Engineer: The target is an N-acetyltransferase domain-containing protein from Actinocatenispora: MNTIEVPEVRDAGAVARMHLRAWYETYDQDGSGVDAAWIAQNLGHLGTAAGIDGWAAEIAVARREPERVFCRIVRTITEVGATTDGATAIDAVTGAGTVRADGDAGGGAPVVGFLYGRRADTVTLGPMYLLAEAQGTGVADLLMGEFLGWAGAAPIRLWVSEFNTRAVRFYTRYGFVATGERELWRDRLRNVRMVRPAGG

The starting antibody Fv, numbered sequentially along each chain, is: VH: EVKLLESGGGLVQPGGSLKLSCAASGFIFGDAYMNWVRQAPGKGLEWIGEIYPPFGILNYTPSLKDKFIISRDNAKNTLYLQMIKVRSEDTALYYCVRGKGRAEPFESWGQGTLVTVSA VL: QAVVTQESALTTSPGETVTLTCRSSTGAITEEKHVNWVQEKPDHLFTGLIGGTSKRFPGVPARFSGSLIGDKAALTITGAQTEDEAIYFCALSGESGYVFGGGTKLTVL

Backbone model:
């Protein structure tokens, strides 16, 4: 079961680690133009205090200024009912305290995705990542729905790797179209600009 | 109006450390693409590194990666450059530079702060 | 790691059109390299002119334009003025950030 929430500042470490893992899952494969060594060199800071501090700062802004910065994380949670489902109703309530007995579960359930966006002179979507275990579960559509509600009628811009045809198809389904603008990020990743026009 | 004011330069001995600051105003600092660039006496420009949103993404000239640490404090609108184990070739004017995006990194420049490494 | 090469010096006259060039040791410069042009005036007064290969920054006079010509990037000054006498640097995106050229000293006589 996947849940969507606004992260707390204390989630920064979990989100940063998930963010780095998502880079390896997405780009450490044939045809991307990069490999694991390049990812470590260019994105490895996400696993350090600098990357955690960067995420903490963005989360703090998203909470303080929600009309300017959009941030949602996805957690995967083991259902309490699945573990106590054979029990009596009373046992389920007191035993529902079973997963509730882990109510001090420090870092919370694992973070398996996020969607970040910002509103400046335009609305920008990204980054957005889901780990493999969250893909195909419908959670990407729920995240996009929340983002589009937040963005309103404004046009939305994003960069997406040309290699990532799954992401390109996803954005296309939501009305994003390629503009022809390109970049070669750090001489390796070929990105294309997509825009969703104003007024949907 | 964008304003960038570097400080913290001065005389430092080889092997020493120095932390440069750049006070910024006239824009939303947390949204900015920030760079450090230096110019040694009689030399051209050398890009040191960048930090940009979201999440404080960092990148450095490879030969400088272990010598310089870029950071920012969005609450203070301040960009930092920590220099460690400085050498005489690190003598230069150090510039804080603000860009509009990844394709336009060098729009607005500070006046520079001089670091002199003298044995 | 790329070496970025510019003319060391060029001379022009007021009203003339002059083109400064920027080339890369790694091959033809493409739109994806996001060429930037920076002006240095005395005493170390730096101002950005062009980013994204051809986009003028706010406040930059329209006589400055950026483009790609053949394998090179170009800064063209159409109708040069005496205050355009300066050093002009190009910068290219590369594998590890940005690399500046050596600069072109433009003299306007």

Analyst: The structures and binding effects here, however plausible, are all computed rather than measured.

Engineer: Is predicted binding to the target preserved with heavy I57M + light S93P?

Analyst: Preserved and improved, the predictions say. In CDR-H2, heavy Ile57 only grazes the target, whereas the longer, flexible methionine packs against target His45 and Leu46, plausibly covering more nonpolar surface. Light Pro93 in CDR-L3 just brushes target Asp187, as serine does. Nearby hydrogen bonds also rearrange, so neither mutation earns sole credit. Both enter the baseline.

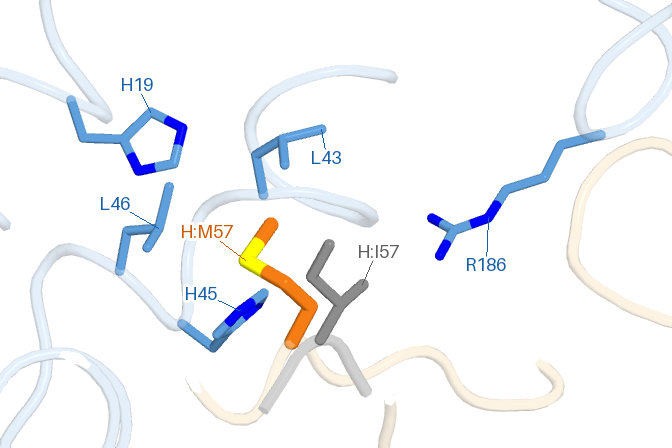
Heavy I57M near target His45 and Leu46, with the old side chain gray, the new one orange and target residues blue. These views use one predicted model apiece and draw its polar contacts as dashes; the text goes by what most predictions agree on, which may be fewer bonds.

Engineer: How would predicted binding shift with heavy Y52K + R102S?

Analyst: It would likely weaken. Heavy Tyr52 hydrogen-bonds to target Arg186, and lysine puts a positive charge beside that arginine, which probably repels it. In CDR-H3, heavy Arg102 forms a salt bridge with target Glu183 and lies against Trp159 and Trp185; serine offers just a hydrogen bond to Glu183. The baseline stays.

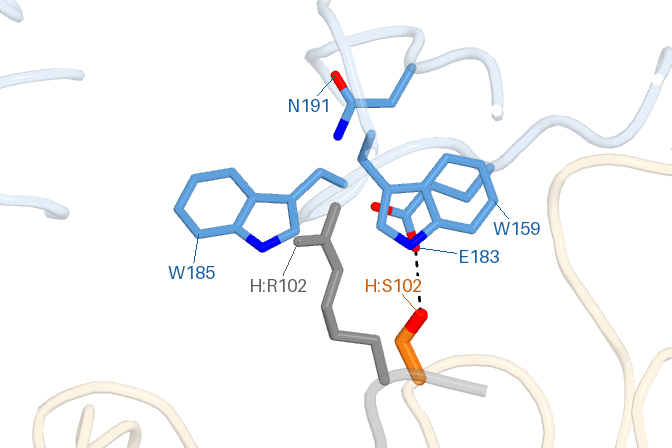
Heavy R102S with target Trp159, Glu183 and Trp185.

Engineer: Does heavy D31R + F55R + light E95Y undermine what the baseline does well?

Analyst: Yes, severely in the prediction, and the design has no reliable pose. In the baseline, heavy Asp31 in CDR-H1 pairs with target Arg68 and Arg118, and light Glu95 with target Arg188. Heavy Phe55 nestles among target His19, Trp55, Glu58, Tyr116 and Pro127. Reversing one charge, removing another and putting arginine into a largely aromatic pocket could each hurt.

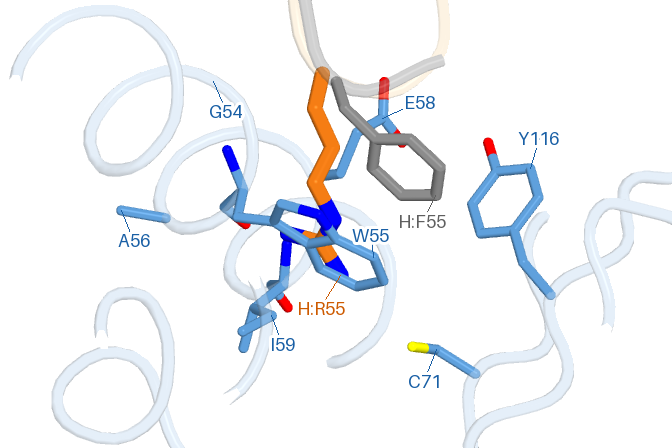
Heavy F55R laid onto the earlier design's pose, near target Trp55, Glu58 and Tyr116.

Engineer: Would swapping the baseline for heavy L58F + light E32S improve our hit?

Analyst: No, it's a predicted setback. In CDR-L1, light Glu32 lies along the target's Arg182–Leu184 strand and pairs with Arg190. Serine retains the backbone hydrogen bond to Leu184 but loses the salt bridge and much of the packing. Heavy Phe58 reaches target Ala50, but its backbone bonds to Arg186 where leucine's bonds to His45, and heavy Met57 leaves target Leu46.

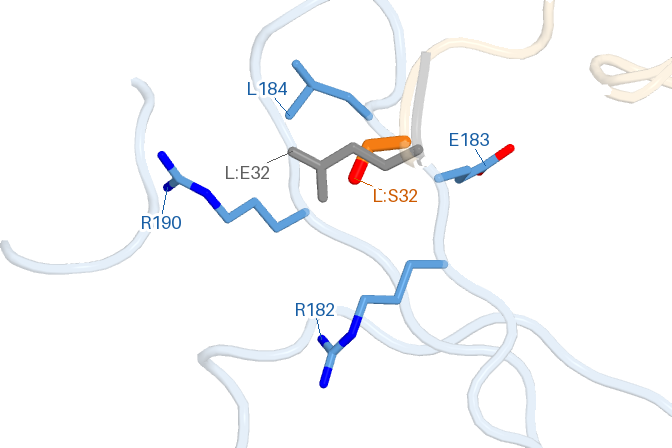
Light E32S beside target Arg182, Glu183, Leu184 and Arg190.

Engineer: Is heavy P53E + light E95D predicted to bind weaker than the baseline, or stronger?

Analyst: Much weaker, by prediction. Shortening light Glu95 to aspartate loses the salt bridge to target Arg188 and leaves the acid near target Asp187, a like charge. Heavy Pro53 has no steady contact, and glutamate hardly makes any. Removing proline may loosen CDR-H2, since heavy Met57 and Leu58 both lose contacts.

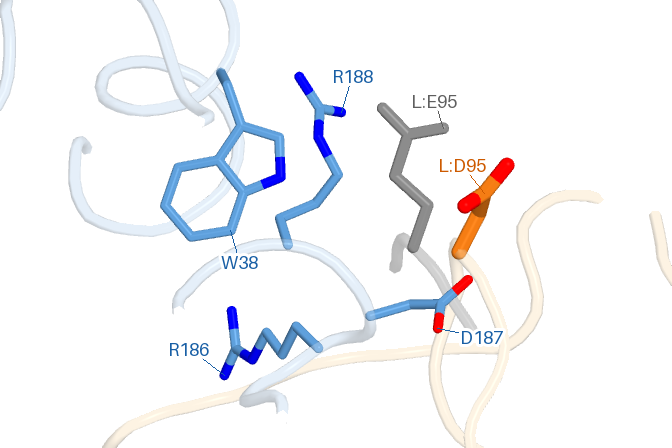
Light E95D near target Asp187 and Arg188.

Engineer: Which direction does computed binding move with heavy M57L + N59G + light E95K?

Analyst: Upward, by prediction, though the contacts don't explain it well. Heavy Leu57 touches the target less than methionine, heavy Gly59 gives up asparagine's packing on target Arg186, and light Lys95 forfeits the salt bridge to target Arg188. Heavy Leu58 does gain a backbone hydrogen bond to Arg186, while heavy Tyr52 switches to target Trp185. All three mutations join the baseline.

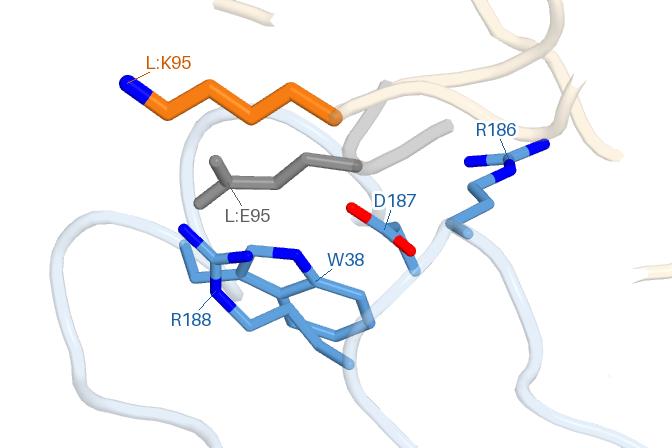
Light E95K among target Trp38, Arg186, Asp187 and Arg188.

Engineer: Is binding expected to be preserved with heavy L58S + R102N + light S96A?

Analyst: No, predicted binding is greatly reduced. Heavy Ser58 loses leucine's packing on target His45 and both backbone hydrogen bonds. Heavy Asn102 replaces the salt bridge to target Glu183 with a hydrogen bond and leaves Trp185. Light Ala96 lacks the hydroxyl that bonds to target Asn42. The losses may add up.

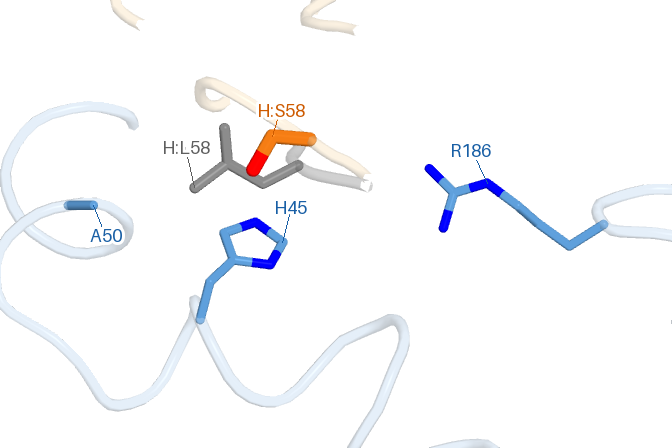
Heavy L58S near target His45, Ala50 and Arg186.

Engineer: How would modelled binding shift with heavy L58E + light K95D?

Analyst: It would likely weaken. Light Asp95 looks well placed, pairing with target Arg188 and hydrogen-bonding to Trp38 and Asn42. But heavy Glu58 loses both the packing and the backbone bond to target His45, and heavy Arg102 comes off target Trp185. The new polar contacts apparently don't compensate.

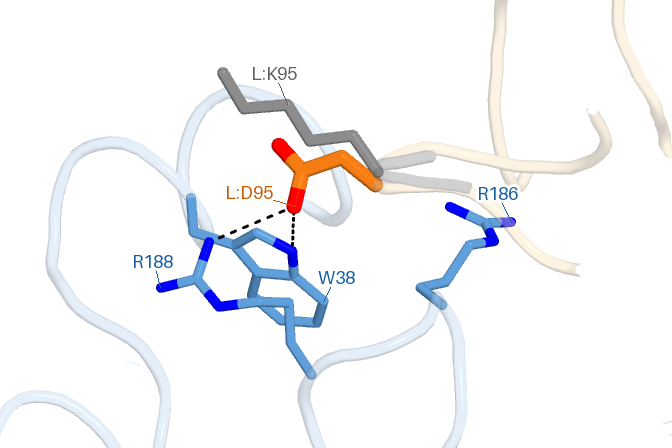
Light K95D with target Trp38, Arg186 and Arg188.

Engineer: Does heavy Y52F + light E32A + G97N undermine the baseline?

Analyst: No, it's predicted to keep pace. Heavy Phe52 lacks the hydroxyl that bonds to target Trp185. Light Ala32 loses the salt bridge to target Arg190 but holds the strand packing and backbone bond. Light Asn97 makes no steady contact. Gains elsewhere, including heavy Leu57 against target Leu46, may offset the losses. The baseline is unchanged.

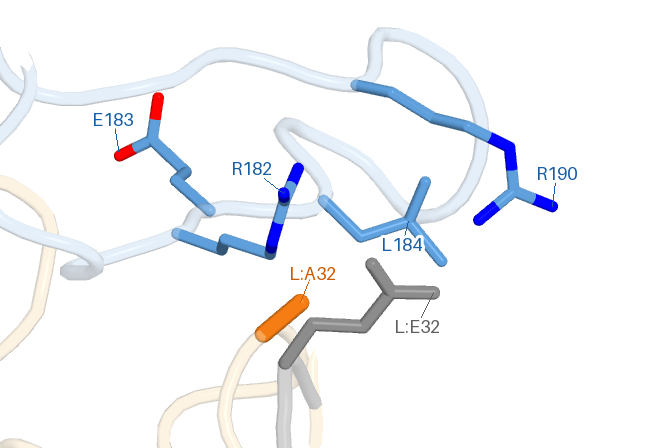
Light E32A beside target Arg182, Glu183, Leu184 and Arg190.

Engineer: Would swapping in heavy R102S + light S96N improve our hit?

Analyst: Yes, a large predicted improvement. The mutated residues' contacts don't show why: heavy Ser102 trades arginine's salt bridge and packing for a hydrogen bond to target Glu183, and light Asn96 loses serine's bond to target Asn42. The interface may settle better overall, as heavy Leu57 meets target Leu46, heavy Pro62 meets target Gln41, and the light Lys95 backbone bonds to target Trp38. R102S also appears in the design with Y52K, which is predicted to be weaker, so context seems to matter. This becomes the baseline.

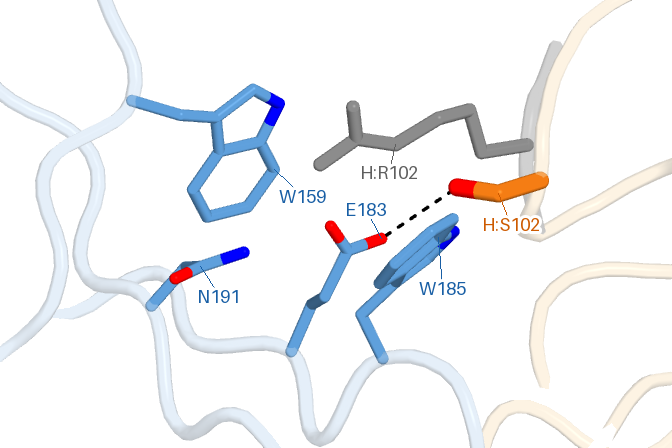
Heavy R102S near target Trp159, Glu183 and Trp185.

Engineer: Is light E32S + K95L expected to bind weaker or stronger?

Analyst: Far weaker, the predictions suggest. Light Glu32 now pairs with both target Arg182 and Arg190, and serine loses both salt bridges. Light Leu95 still rests on target Arg188 and removes the like charge, but gives up lysine's packing and backbone bond with Trp38. Both light-chain footholds seem to suffer.

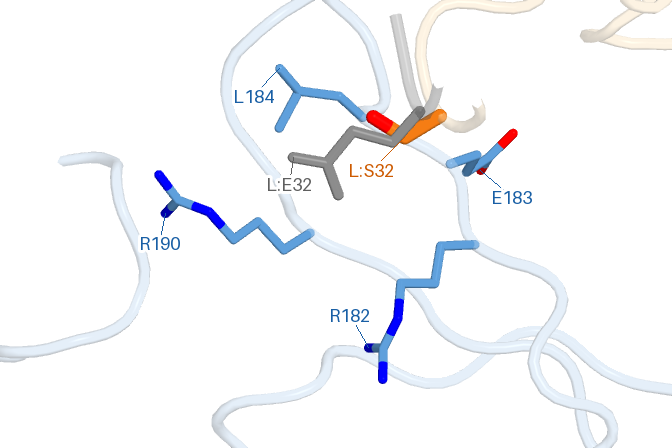
Light E32S with target Arg182, Leu184 and Arg190.

Engineer: Which direction does computed binding move with heavy L58I + light E32N + N96S?

Analyst: Sharply downward in the prediction, with no pose dependable enough to read contacts from. Neutral light Asn32 cannot make glutamate's salt bridges, and heavy Ile58, branched near the backbone, might sit poorly against target His45. Light Ser96 reverses a mutation from the last gain. Their shares can't be separated.

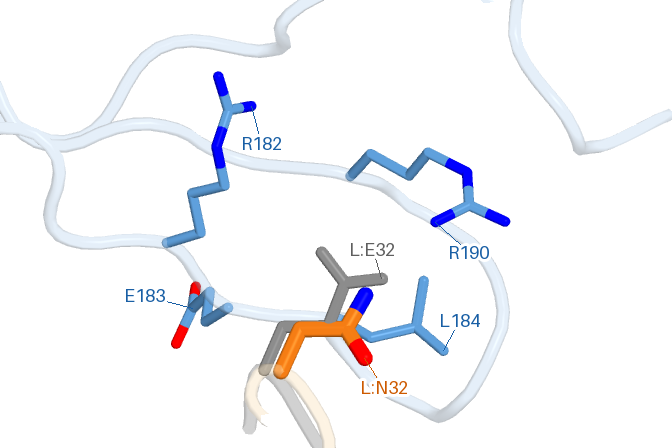
Light E32N near target Arg182 and Arg190.

Engineer: Is modelled binding preserved with heavy G59N + light P93S + N96S?

Analyst: No, it's predicted to fall steeply. All three restore starting residues. Heavy Asn59 packs against target Arg186 again, while light Ser93 and Ser96 barely reach the target. Elsewhere, light Glu32 loses target Arg182 and heavy Pro62 loses target Gln41. Despite their faint contacts, the baseline's glycine, proline and asparagine may together help position the loops.

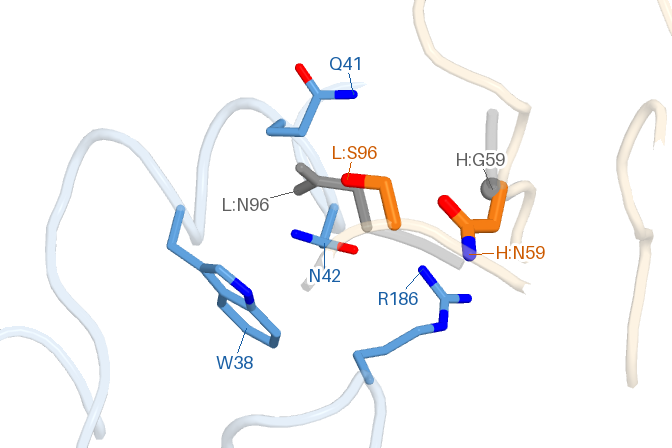
Light N96S and heavy G59N with target Trp38, Gln41, Asn42 and Arg186.

Engineer: How would predicted binding shift with heavy I28T + L58M + light K95E?

Analyst: It would likely weaken a great deal, and the contacts give little explanation. Light Glu95 keeps target Trp38 and turns the like charge with Arg188 into a salt bridge. Heavy Met58 keeps target His45 and adds Ala50 and Arg186. Heavy Thr28 skims target Arg68, where isoleucine has no steady contact. The visible loss is heavy Pro62 against target Gln41.

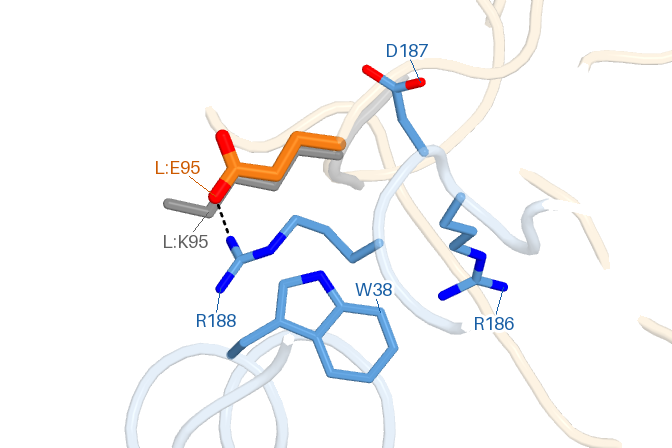
Light K95E near target Trp38, Asp187 and Arg188.

Engineer: Does light E32V + G94N + G97Y undermine the baseline?

Analyst: Yes, heavily, according to the prediction. Light Val32 still lies along the target strand, but without the salt bridges or the backbone bond to Leu184. Light Asn94 and Tyr97 add bulk to CDR-L3 with no firm contact, and losing its glycines may reshape it. The pose shifts, pulling heavy Leu57 off target His45 and Leu46 and separating heavy Glu50 from target Arg186.

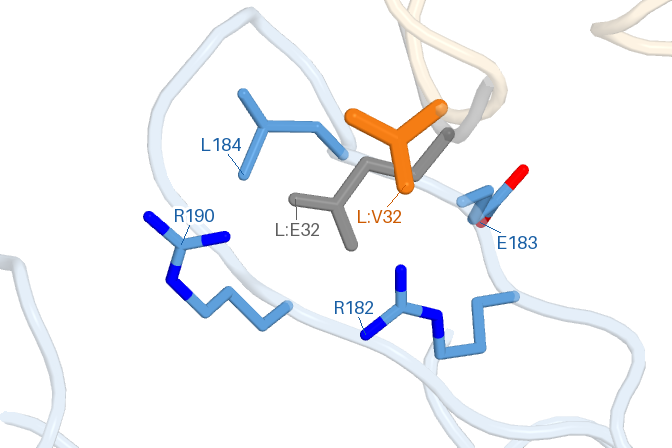
Light E32V beside target Arg182, Glu183, Leu184 and Arg190.

Engineer: Would swapping in heavy G59E + light K95D improve our hit?

Analyst: No, a major predicted setback. Heavy Glu59 forms a salt bridge with target Arg186, but heavy Glu50 loses its own, so one seems merely to replace the other. Light Asp95 gives up lysine's contacts with target Trp38 and Arg188 and sits near the negatively charged Asp187.

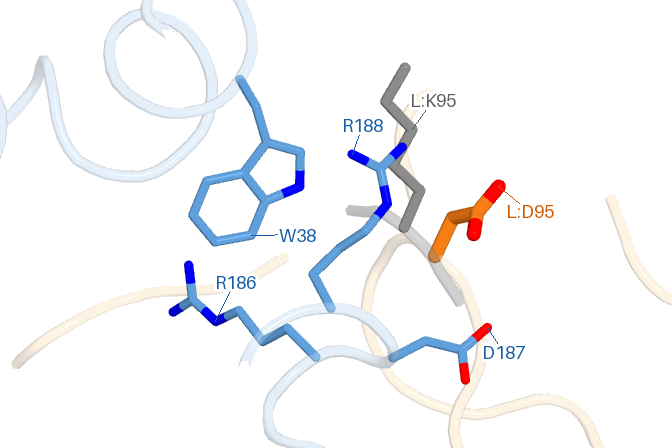
Light K95D among target Trp38, Asp187 and Arg188.

Engineer: Is heavy L57V + light T26D + P93K predicted to bind weaker or stronger?

Analyst: Much weaker, as modelled, and no trustworthy pose emerges. Heavy Val57 may be too short to span target His45 and Leu46 as leucine does. Light Asp26 puts an acid where threonine skirts target Asp187, and light Lys93 removes proline's constraint on CDR-L3. Any of these could contribute.

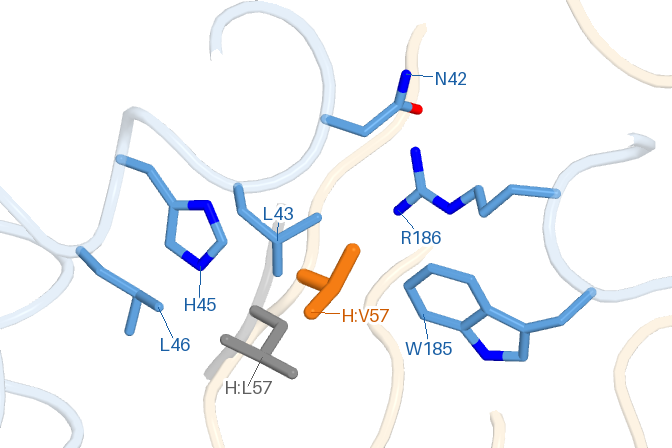
Heavy L57V near target His45 and Leu46.

Engineer: Which design comes out best overall?

Analyst: The baseline carrying heavy I57L + N59G + R102S + light S93P + E95K + S96N, predicted to bind far better than the start, with a confidently modelled interface: VH: EVKLLESGGGLVQPGGSLKLSCAASGFIFGDAYMNWVRQAPGKGLEWIGEIYPPFGLLGYTPSLKDKFIISRDNAKNTLYLQMIKVRSEDTALYYCVRGKGSAEPFESWGQGTLVTVSA VL: QAVVTQESALTTSPGETVTLTCRSSTGAITEEKHVNWVQEKPDHLFTGLIGGTSKRFPGVPARFSGSLIGDKAALTITGAQTEDEAIYFCALPGKNGYVFGGGTKLTVL

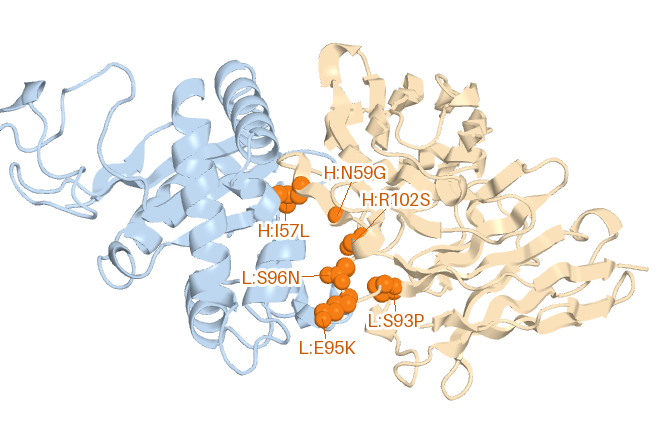
The whole final complex, with the target pale blue, the binder pale orange and side chains that differ from the start as orange spheres.

Engineer: What does this target want from a binder?

Analyst: The predictions favor nonpolar packing from CDR-H2: aromatic heavy Phe55 in the pocket around target Trp55 and Tyr116, heavy Pro54 beside it, and leucines at heavy 57 and 58 against target His45, with 57 also reaching Leu46. Heavy Tyr52 rests on target Trp185.

Around that core, they favor acids facing target arginines: heavy Asp31 with Arg118, heavy Glu50 with Arg186, and light Glu32 with Arg182 and Arg190, although alanine at light 32 is tolerated in one combination. Light Lys33 complements target Asp187, and heavy Ser102 bonds to target Glu183. Light Lys95 lies against target Trp38 and is preferred despite nearby Arg188, alongside light Pro93, light Asn96 and heavy Gly59.

Designs fare worse in the predictions when they replace heavy Leu58, put positive charge at heavy 52 or 55, shorten light 32 to serine, or swap light Lys95 for an acid. Every mutation comes with others, so these are tendencies, and an added salt bridge is no guarantee of stronger predicted binding.